# Reshaping a nanobody against the sulfurtransferase-like protein YedF

The surface this nanobody covers on YedF, a selenium metabolism protein from Anaerotalea alkaliphila, is mostly helical and mixes charged side chains with a nonpolar patch of tryptophan and valine. All structures and binding effects here are computed, not measured.

Target sequence: MGTIIVINNEGFGQGDAELGRKLLGAFLRKLWVRQDKPEAIILYNGGVKIAARGSDILDAVKGLESAGVDILACGTCVEHFGLQDSMAGARISNMEEISNRMMTAEKVVTV

Starting nanobody: QVQLQESGGGLVQAGGSLRLSCAASGNTRNVLVYGWYRQAPGKEREFVAAIFRDDETLYADSVKGRFTISRDNAKNTVYLQMNSLKPEDTAVYYCASNPLRYWGQGTQVTVSS

The two are predicted to dock like this:
């Protein structure tokens, strides 16, 4: 299974931010119950915030991590938002690793 | 570690009801979701229902309106109330947790017409 999901904002879609956060949480919970999970989830820009303490959807992120989904957070992004000591649900990665994962995946889905 | 034990399966006539139970033990504090899955002979295991830590629920389309998942946190037990049973509901039913890491051994449900 070579599917990578890219999350580049703390919400699903453009528009209402509160609705976007709710939709992202719902999407991640749907991934919980699937037997065919993505190989990895990549977080960058505002997306890294969903894996930090205080995130409304941190439980969903941690559940996927515990199920074996490789969750990568952009290190530059984490540093930019001052989240180095707050990350709770992803491993810190870099653009070299992230770009390689995107370019070698069978399918990349940006949400 | 979480350990899961299903019970309540059996033989029932079409249109009837059964309630399945899943007793959870071990480190249940960290469980984020409980789910029921089923597998009929010769078919892939399929999702039936899930209940999340915040009591939100999710159902497969084939069981919506007929099955209800619930839990009793005091007993660390998850239930699947199965009403209006059909022969196509015949399967081994499995309880799973967080998310699909821990599985019970299954309980047989057989619906005869």
């Amino acid at each position: 299974m070579g599917t990578i999901i890219v999350i580049n904002n703390e919400g699903f879609g453009q528009g209402d931010a509160e609705l976007g956060r709710k939709l992202l949480g719902a999407f991640l919970r749907k991934l919980w119950v699937r037997q065919d999970k993505p190989e990895a989830i990549i977080l960058y820009n505002g997306g890294v915030k969903i894996a930090a303490r205080g995130s409304d959807i941190l439980d969903a992120v941690k559940g996927l991590e515990s199920a074996g989904v490789d969750i990568l957070a952009c290190g530059t992004c984490v540093e930019h938002f001052g989240l180095q000591d707050s990350m709770a649900g992803a491993r810190i990665s870099n653009m070299e690793e992230i770009s390689n994962r995107m370019m070698t995946a069978e399918k990349v889905v940006t949400v | 570690q979480v350990q899961l034990q299903e019970s309540g399966g059996g033989l029932v006539q079409a249109g009837g009801s059964l309630r399945l139970s899943c007793a959870a033990s071990g480190n249940t504090r960290n469980v984020l979701v409980y789910g029921w899955y089923r597998q009929a002979p010769g078919k892939e295991r399929e999702f039936v229902a899930a209940i999340f830590r915040d009591d939100e629920t999710l159902y497969a389309d084939s069981v919506k309106g007929r099955f209800t998942i619930s839990r009793d946190n005091a007993k660390n037990t998850v239930y699947l109330q199965m009403n209006s049973l059909k022969p196509e509901d015949t399967a081994v039913y499995y309880c799973a947790s967080n998310p699909l890491r821990y599985w019970g051994q299954g309980t047989q449900v057989t619906v005869s017409s």

Numbering runs sequentially along each chain rather than by an antibody scheme. Initially, binder Leu32, Val33, Phe52 and Pro99 surround target Trp32, while binder Asp54 and Glu56 form salt bridges with target Arg29. Each round modifies the best design so far, called the parent, and replacements always refer to binder residues.

## Round 1: Phe52→Ser, Leu58→Ile, Asn98→Arg

With Phe52→Ser, Leu58→Ile and Asn98→Arg installed, the nanobody is predicted to be an inferior binder. In the parent's CDR2, Phe52 lies against target Arg29 and Trp32, and Leu58 against target Lys30 and Val33; Asn98 in CDR3 grazes target Ser66. The variant cannot be placed reliably, so the cause is unresolved, and the parent stays.

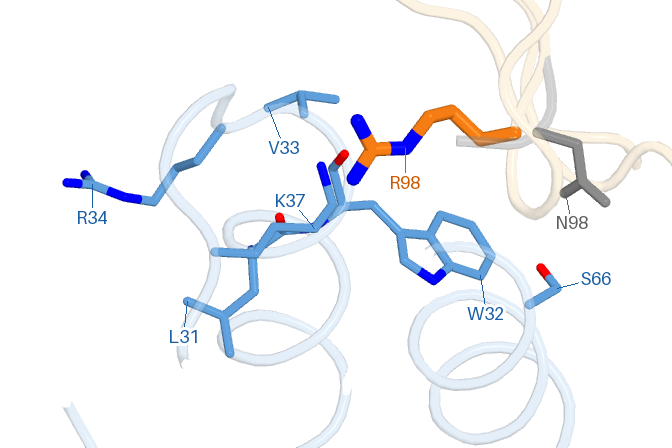
Asn98→Arg overlaid on the parent's pose near target Trp32, Lys37 and Ser66, with the old side chain gray, the new one orange and target residues blue. Here and below, any dashes link polar atoms that lie close in one sampled model; the description keeps to bonds found in a majority of the models.

## Round 2: Leu32→Val, Pro99→Ser

The Leu32→Val, Pro99→Ser variant performs far better than the parent in the model. The pose shifts: CDR1 position 32 leaves target Trp32 for Asp59 and Lys62, and CDR3 position 99 trades target Trp32 and Gly63 for light contact with Ser66 and Ala67. Binder Ala50 now meets target Trp32, and binder Arg53 reaches target Asp59. The new seating apparently outweighs losses that include binder Glu56's salt bridge. Both replacements are carried forward.

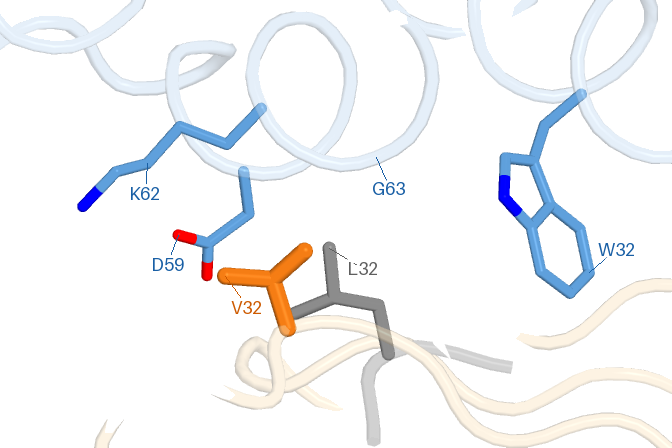
Leu32→Val with target Trp32, Asp59, Lys62 and Gly63.

## Round 3: Leu58→Lys, Asn98→Glu

For the Leu58→Lys, Asn98→Glu variant, the interface is predicted to bind far worse. The parent's Leu58 rests on target Arg29 and Lys30, and its Asn98 makes a backbone hydrogen bond with target Trp32. A lysine beside two positive residues plausibly meets repulsion, but with two changes and no dependable pose, this remains an inference. Neither is kept.

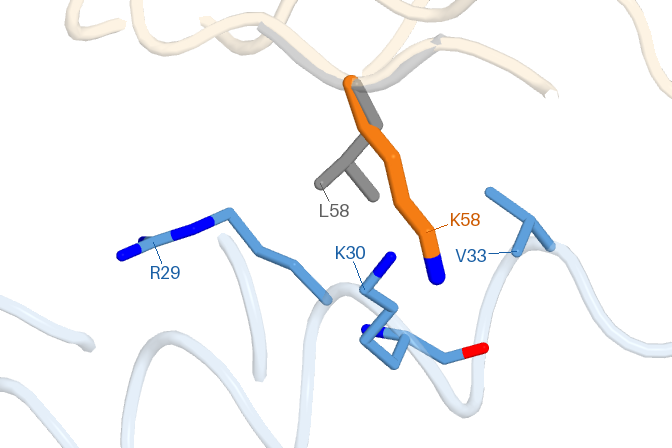
Leu58→Lys overlaid on the parent's pose beside target Arg29, Lys30 and Val33.

## Round 4: Ser99→Ala

After Ser99→Ala, the predicted affinity is lower. Both residues only brush target Ser66 and Ala67, so the contacts do not explain the cost of removing the hydroxyl. Serine stays.

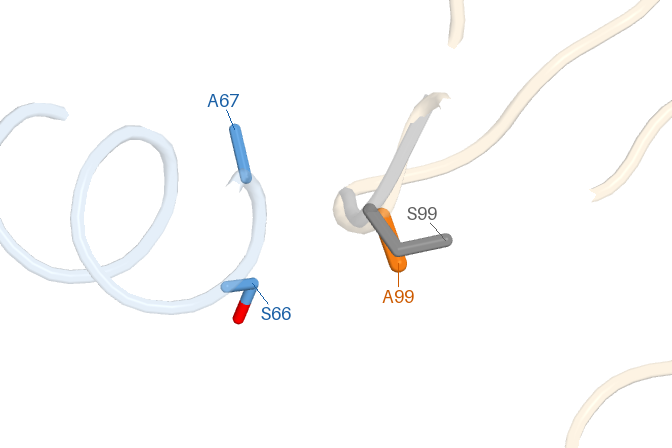
Ser99→Ala beside target Ser66 and Ala67.

## Round 5: Asp54→Met, Leu58→Glu, Asn98→Gln

Together, Asp54→Met, Leu58→Glu and Asn98→Gln strongly favor modelled binding. Met54 gives up the salt bridge to target Arg29 and lightly touches target Asp59. Glu58, however, forms salt bridges with both target Arg29 and Lys30 while packing against them and Val33. Gln98 retains the backbone hydrogen bond and extends to target Gly63. Charge pairing at 58 is an attractive explanation, though it is not isolated. All three enter the parent.

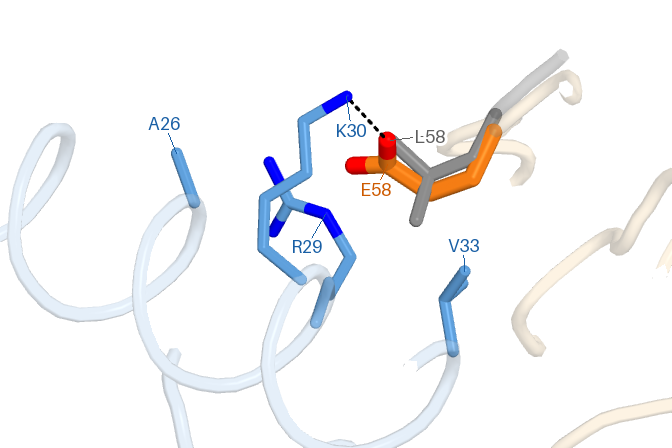
Leu58→Glu with target Ala26, Arg29, Lys30 and Val33.

## Round 6: Asp55→Gly, Ser97→Asn

For Asp55→Gly with Ser97→Asn, predicted binding is higher. CDR2 position 55 makes no lasting target contact before or after, and CDR3 position 97 still just skims target Trp32. The contacts leave the gain unexplained, although loop conformation may contribute. Both are retained.

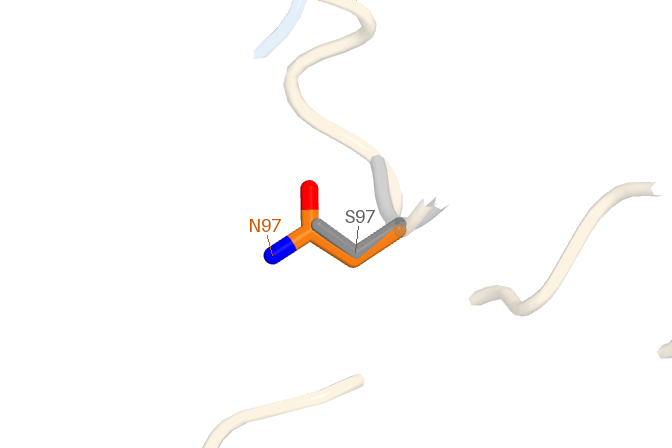
Ser97→Asn, with no target residue near enough to draw.

## Round 7: Phe52→Thr

With Phe52→Thr installed, the nanobody is expected to be a far poorer binder. No reliable pose emerges. A short, branched side chain probably cannot span target Arg29 and Trp32 as the aromatic ring does, and Phe52 stays.

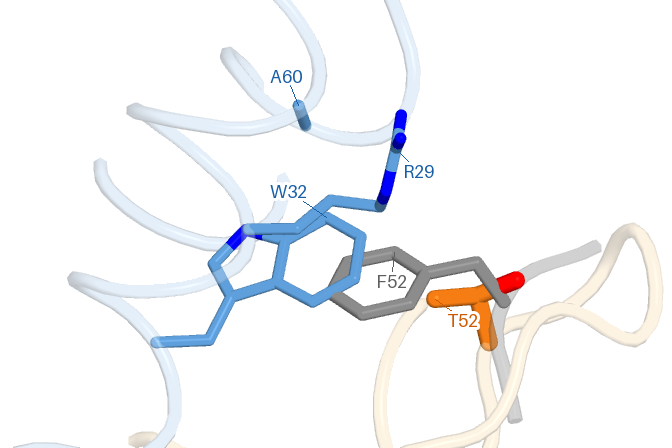
Phe52→Thr with target Arg29, Trp32 and Ala60.

## Round 8: Phe52→Glu, Asn97→Ser

The Phe52→Glu, Asn97→Ser variant performs far worse than the parent in the model. Glutamate could in principle pair with target Arg29, but it lacks a flat face for target Trp32, and the variant has no convincing pose. The reversal at 97 may share the blame. Both are discarded.

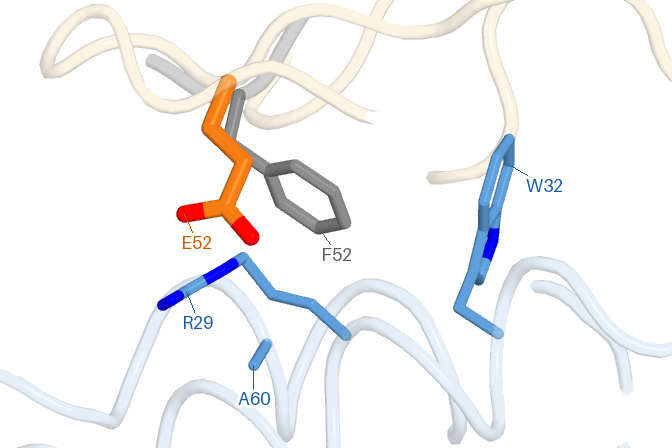
Phe52→Glu overlaid on the parent's pose near target Arg29, Trp32 and Ala60.

## Round 9: Arg53→Lys, Leu100→Ile

For the Arg53→Lys, Leu100→Ile variant, the interface is predicted to bind about as before. In CDR2, Lys53 exchanges a salt bridge with target Asp59 for a backbone hydrogen bond. In CDR3, Ile100 packs against target Trp32 as leucine does. These conservative changes seem to balance, and the parent stands.

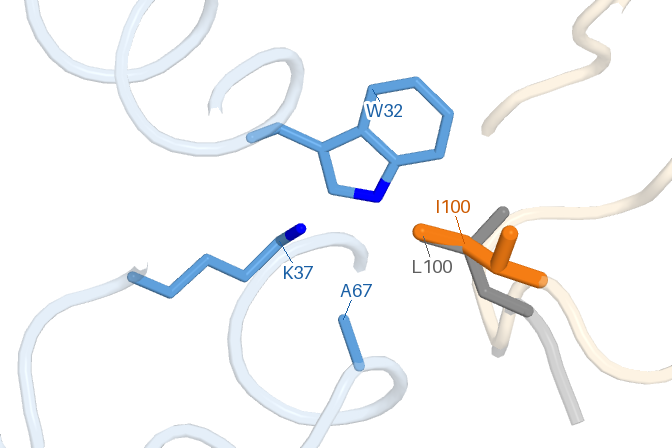
Leu100→Ile with target Trp32, Lys37 and Ala67.

## Round 10: Gln98→Asn, Leu100→Lys

After Gln98→Asn and Leu100→Lys, the computed affinity is much lower. The shorter Asn98 loses target Gly63, and binder Glu56 loses the salt bridge to target Arg29 that it has in this parent. Lys100 adds hydrogen bonds to the backbone of target Trp32 and Arg34, but these may not repay the cost of bringing a charge into a nonpolar contact. Neither replacement is kept.

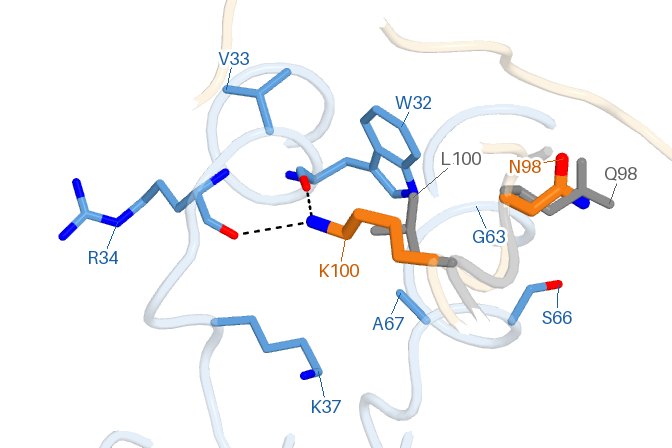
Gln98→Asn and Leu100→Lys with target Trp32, Arg34, Gly63 and Ser66.

## Round 11: Glu56→Arg, Gln98→Asp

Combined, Glu56→Arg and Gln98→Asp have a roughly neutral influence on predicted binding. Arg56 in CDR2 still packs against target Arg29, but like charges replace the salt bridge. Asp98 loses target Gly63 and gains a hydrogen bond to target Ser66. Either the effects offset each other or the bridge is worth little. The parent is unchanged.

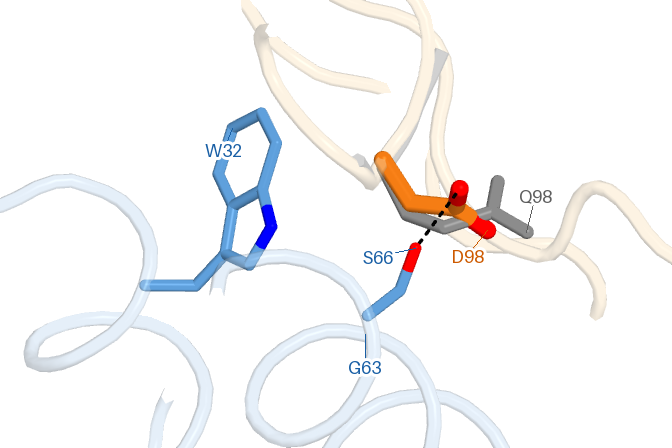
Gln98→Asp with target Trp32, Gly63 and Ser66.

## Round 12: Asn97→Val

For Asn97→Val, modelled binding is far lower. The residue loses only a glancing contact with target Trp32, but its neighbors lose more: binder Gln98 drops its backbone hydrogen bond and its contact with target Gly63, and binder Leu100 leaves target Trp32. This suggests that Asn97, which stays, helps shape CDR3.

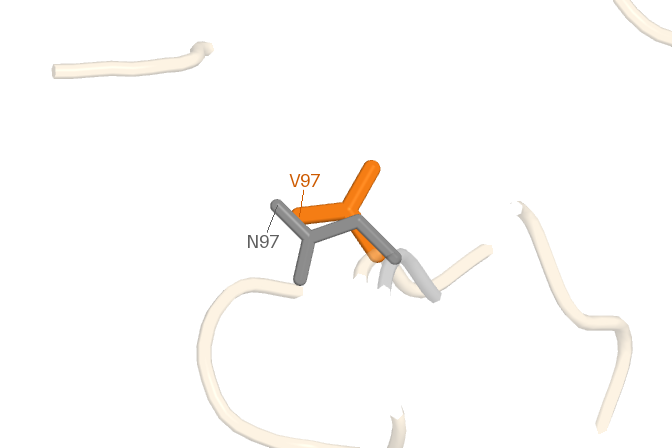
Asn97→Val, with no target residue within drawing range.

## Round 13: Leu100→Met

With Leu100→Met installed, the nanobody is predicted to be a weaker binder. Both side chains pack against target Trp32, so the contacts offer no clear reason; a branched chain may simply fit better than a flexible one. Leucine remains.

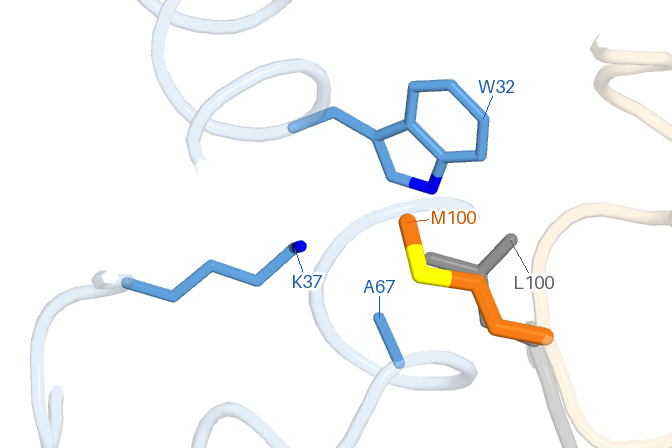
Leu100→Met with target Trp32, Lys37 and Ala67.

## Round 14: Val33→Glu

The Val33→Glu variant performs far worse than the parent in the model. This CDR1 position still meets target Trp32, but now sets a carboxylate against the ring, which is probably costly. Binder Gln98 also loses its backbone hydrogen bond, and binder Glu56 its salt bridge. Valine is retained.

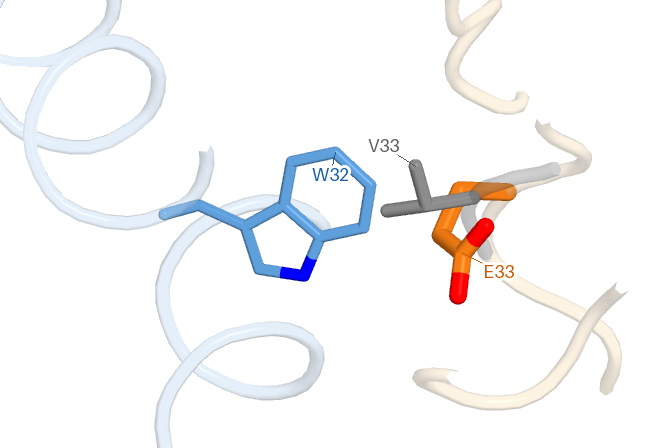
Val33→Glu beside target Trp32.

## Round 15: Phe52→Met

For the Phe52→Met variant, the interface is predicted to bind far worse. Methionine keeps target Arg29 and reaches Asp59 and Ala60, but loses Trp32, and binder Glu56's salt bridge disappears. Hydrophobicity alone seems insufficient here, and the ring stays.

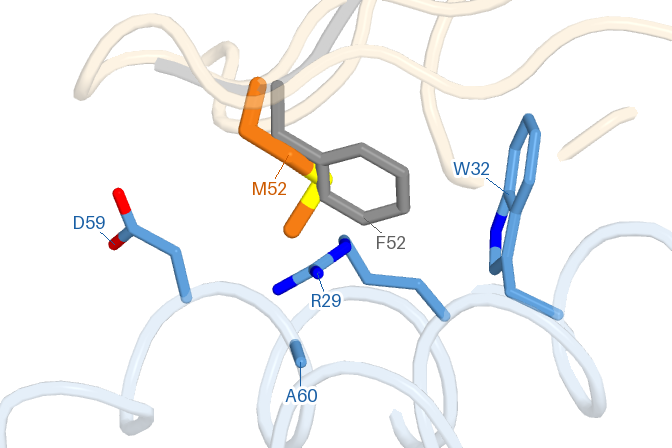
Phe52→Met with target Arg29, Trp32, Asp59 and Ala60.

## Round 16: Glu56→His

After Glu56→His, the predicted affinity is higher. Histidine still packs against target Arg29, with a hydrogen bond in place of the salt bridge. Binder Phe52 adds contacts with target Asp59 and Ala60, and binder Arg53 swaps its salt bridge with Asp59 for a backbone hydrogen bond. Since binder Glu58 already pairs with Arg29, a second acid may be unnecessary. His56 joins the parent.

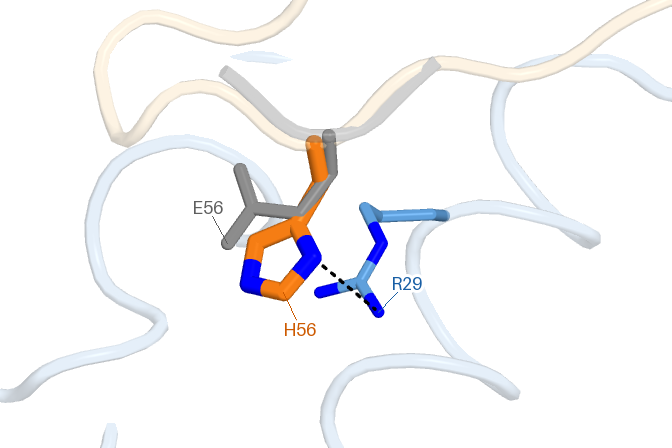
Glu56→His beside target Arg29.

## Round 17: Val32→Tyr, Val33→Leu

Together, Val32→Tyr and Val33→Leu leave predicted binding about level. Tyr32 keeps target Asp59 and Lys62, and Leu33 keeps target Trp32, while binder Glu58 loses its bridge to target Arg29. The extra bulk appears tolerated but brings no net gain, so the parent stands.

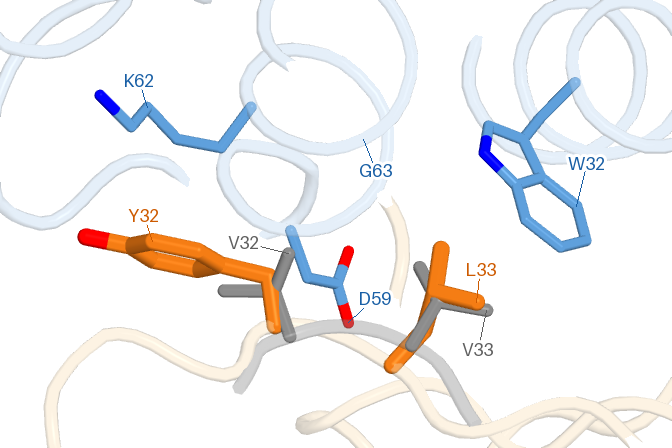
Val32→Tyr and Val33→Leu with target Trp32, Asp59, Lys62 and Gly63.

## The resulting design

The best design is the one from round 16, carrying Leu32→Val, Asp54→Met, Asp55→Gly, Glu56→His, Leu58→Glu, Ser97→Asn, Asn98→Gln and Pro99→Ser. It is predicted to bind far better than the starting nanobody, with a confidently modelled interface.

Final sequence: QVQLQESGGGLVQAGGSLRLSCAASGNTRNVVVYGWYRQAPGKEREFVAAIFRMGHTEYADSVKGRFTISRDNAKNTVYLQMNSLKPEDTAVYYCANQSLRYWGQGTQVTVSS

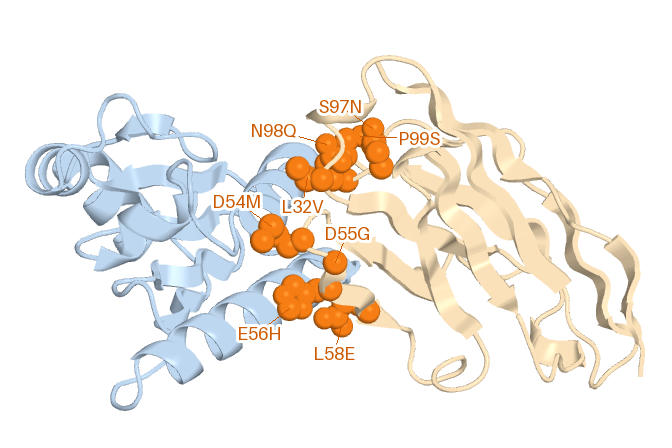
The whole final complex, with the target pale blue, the binder pale orange and side chains that differ from the start as orange spheres.

## What this target wants from a binder

The predictions favor enclosing target Trp32 with largely nonpolar side chains: binder Val33, Tyr37, Ala50, Phe52 and Leu100. Position 52 appears to need its aromatic ring, since every substitute tried there belongs to a poorer design. Branched aliphatic residues suit 33 and 100.

Beside this core, the favored design answers target Arg29 and Lys30 with glutamate at binder position 58 and a hydrogen-bonding histidine at 56. Binder Arg53 and Met54 engage target Asp59 through backbone hydrogen bonds, with Val32 packed against target Asp59 and Lys62. In CDR3, the predictions favor Gln98, which links target Trp32, Gly63 and Ser66, flanked by the small polar residues Asn97 and Ser99.

They argue against glutamate at 33, valine at 97, alanine at 99 and methionine at 100. Lysine at 58 or 100 also looks unfavorable, though each is tested only alongside another replacement.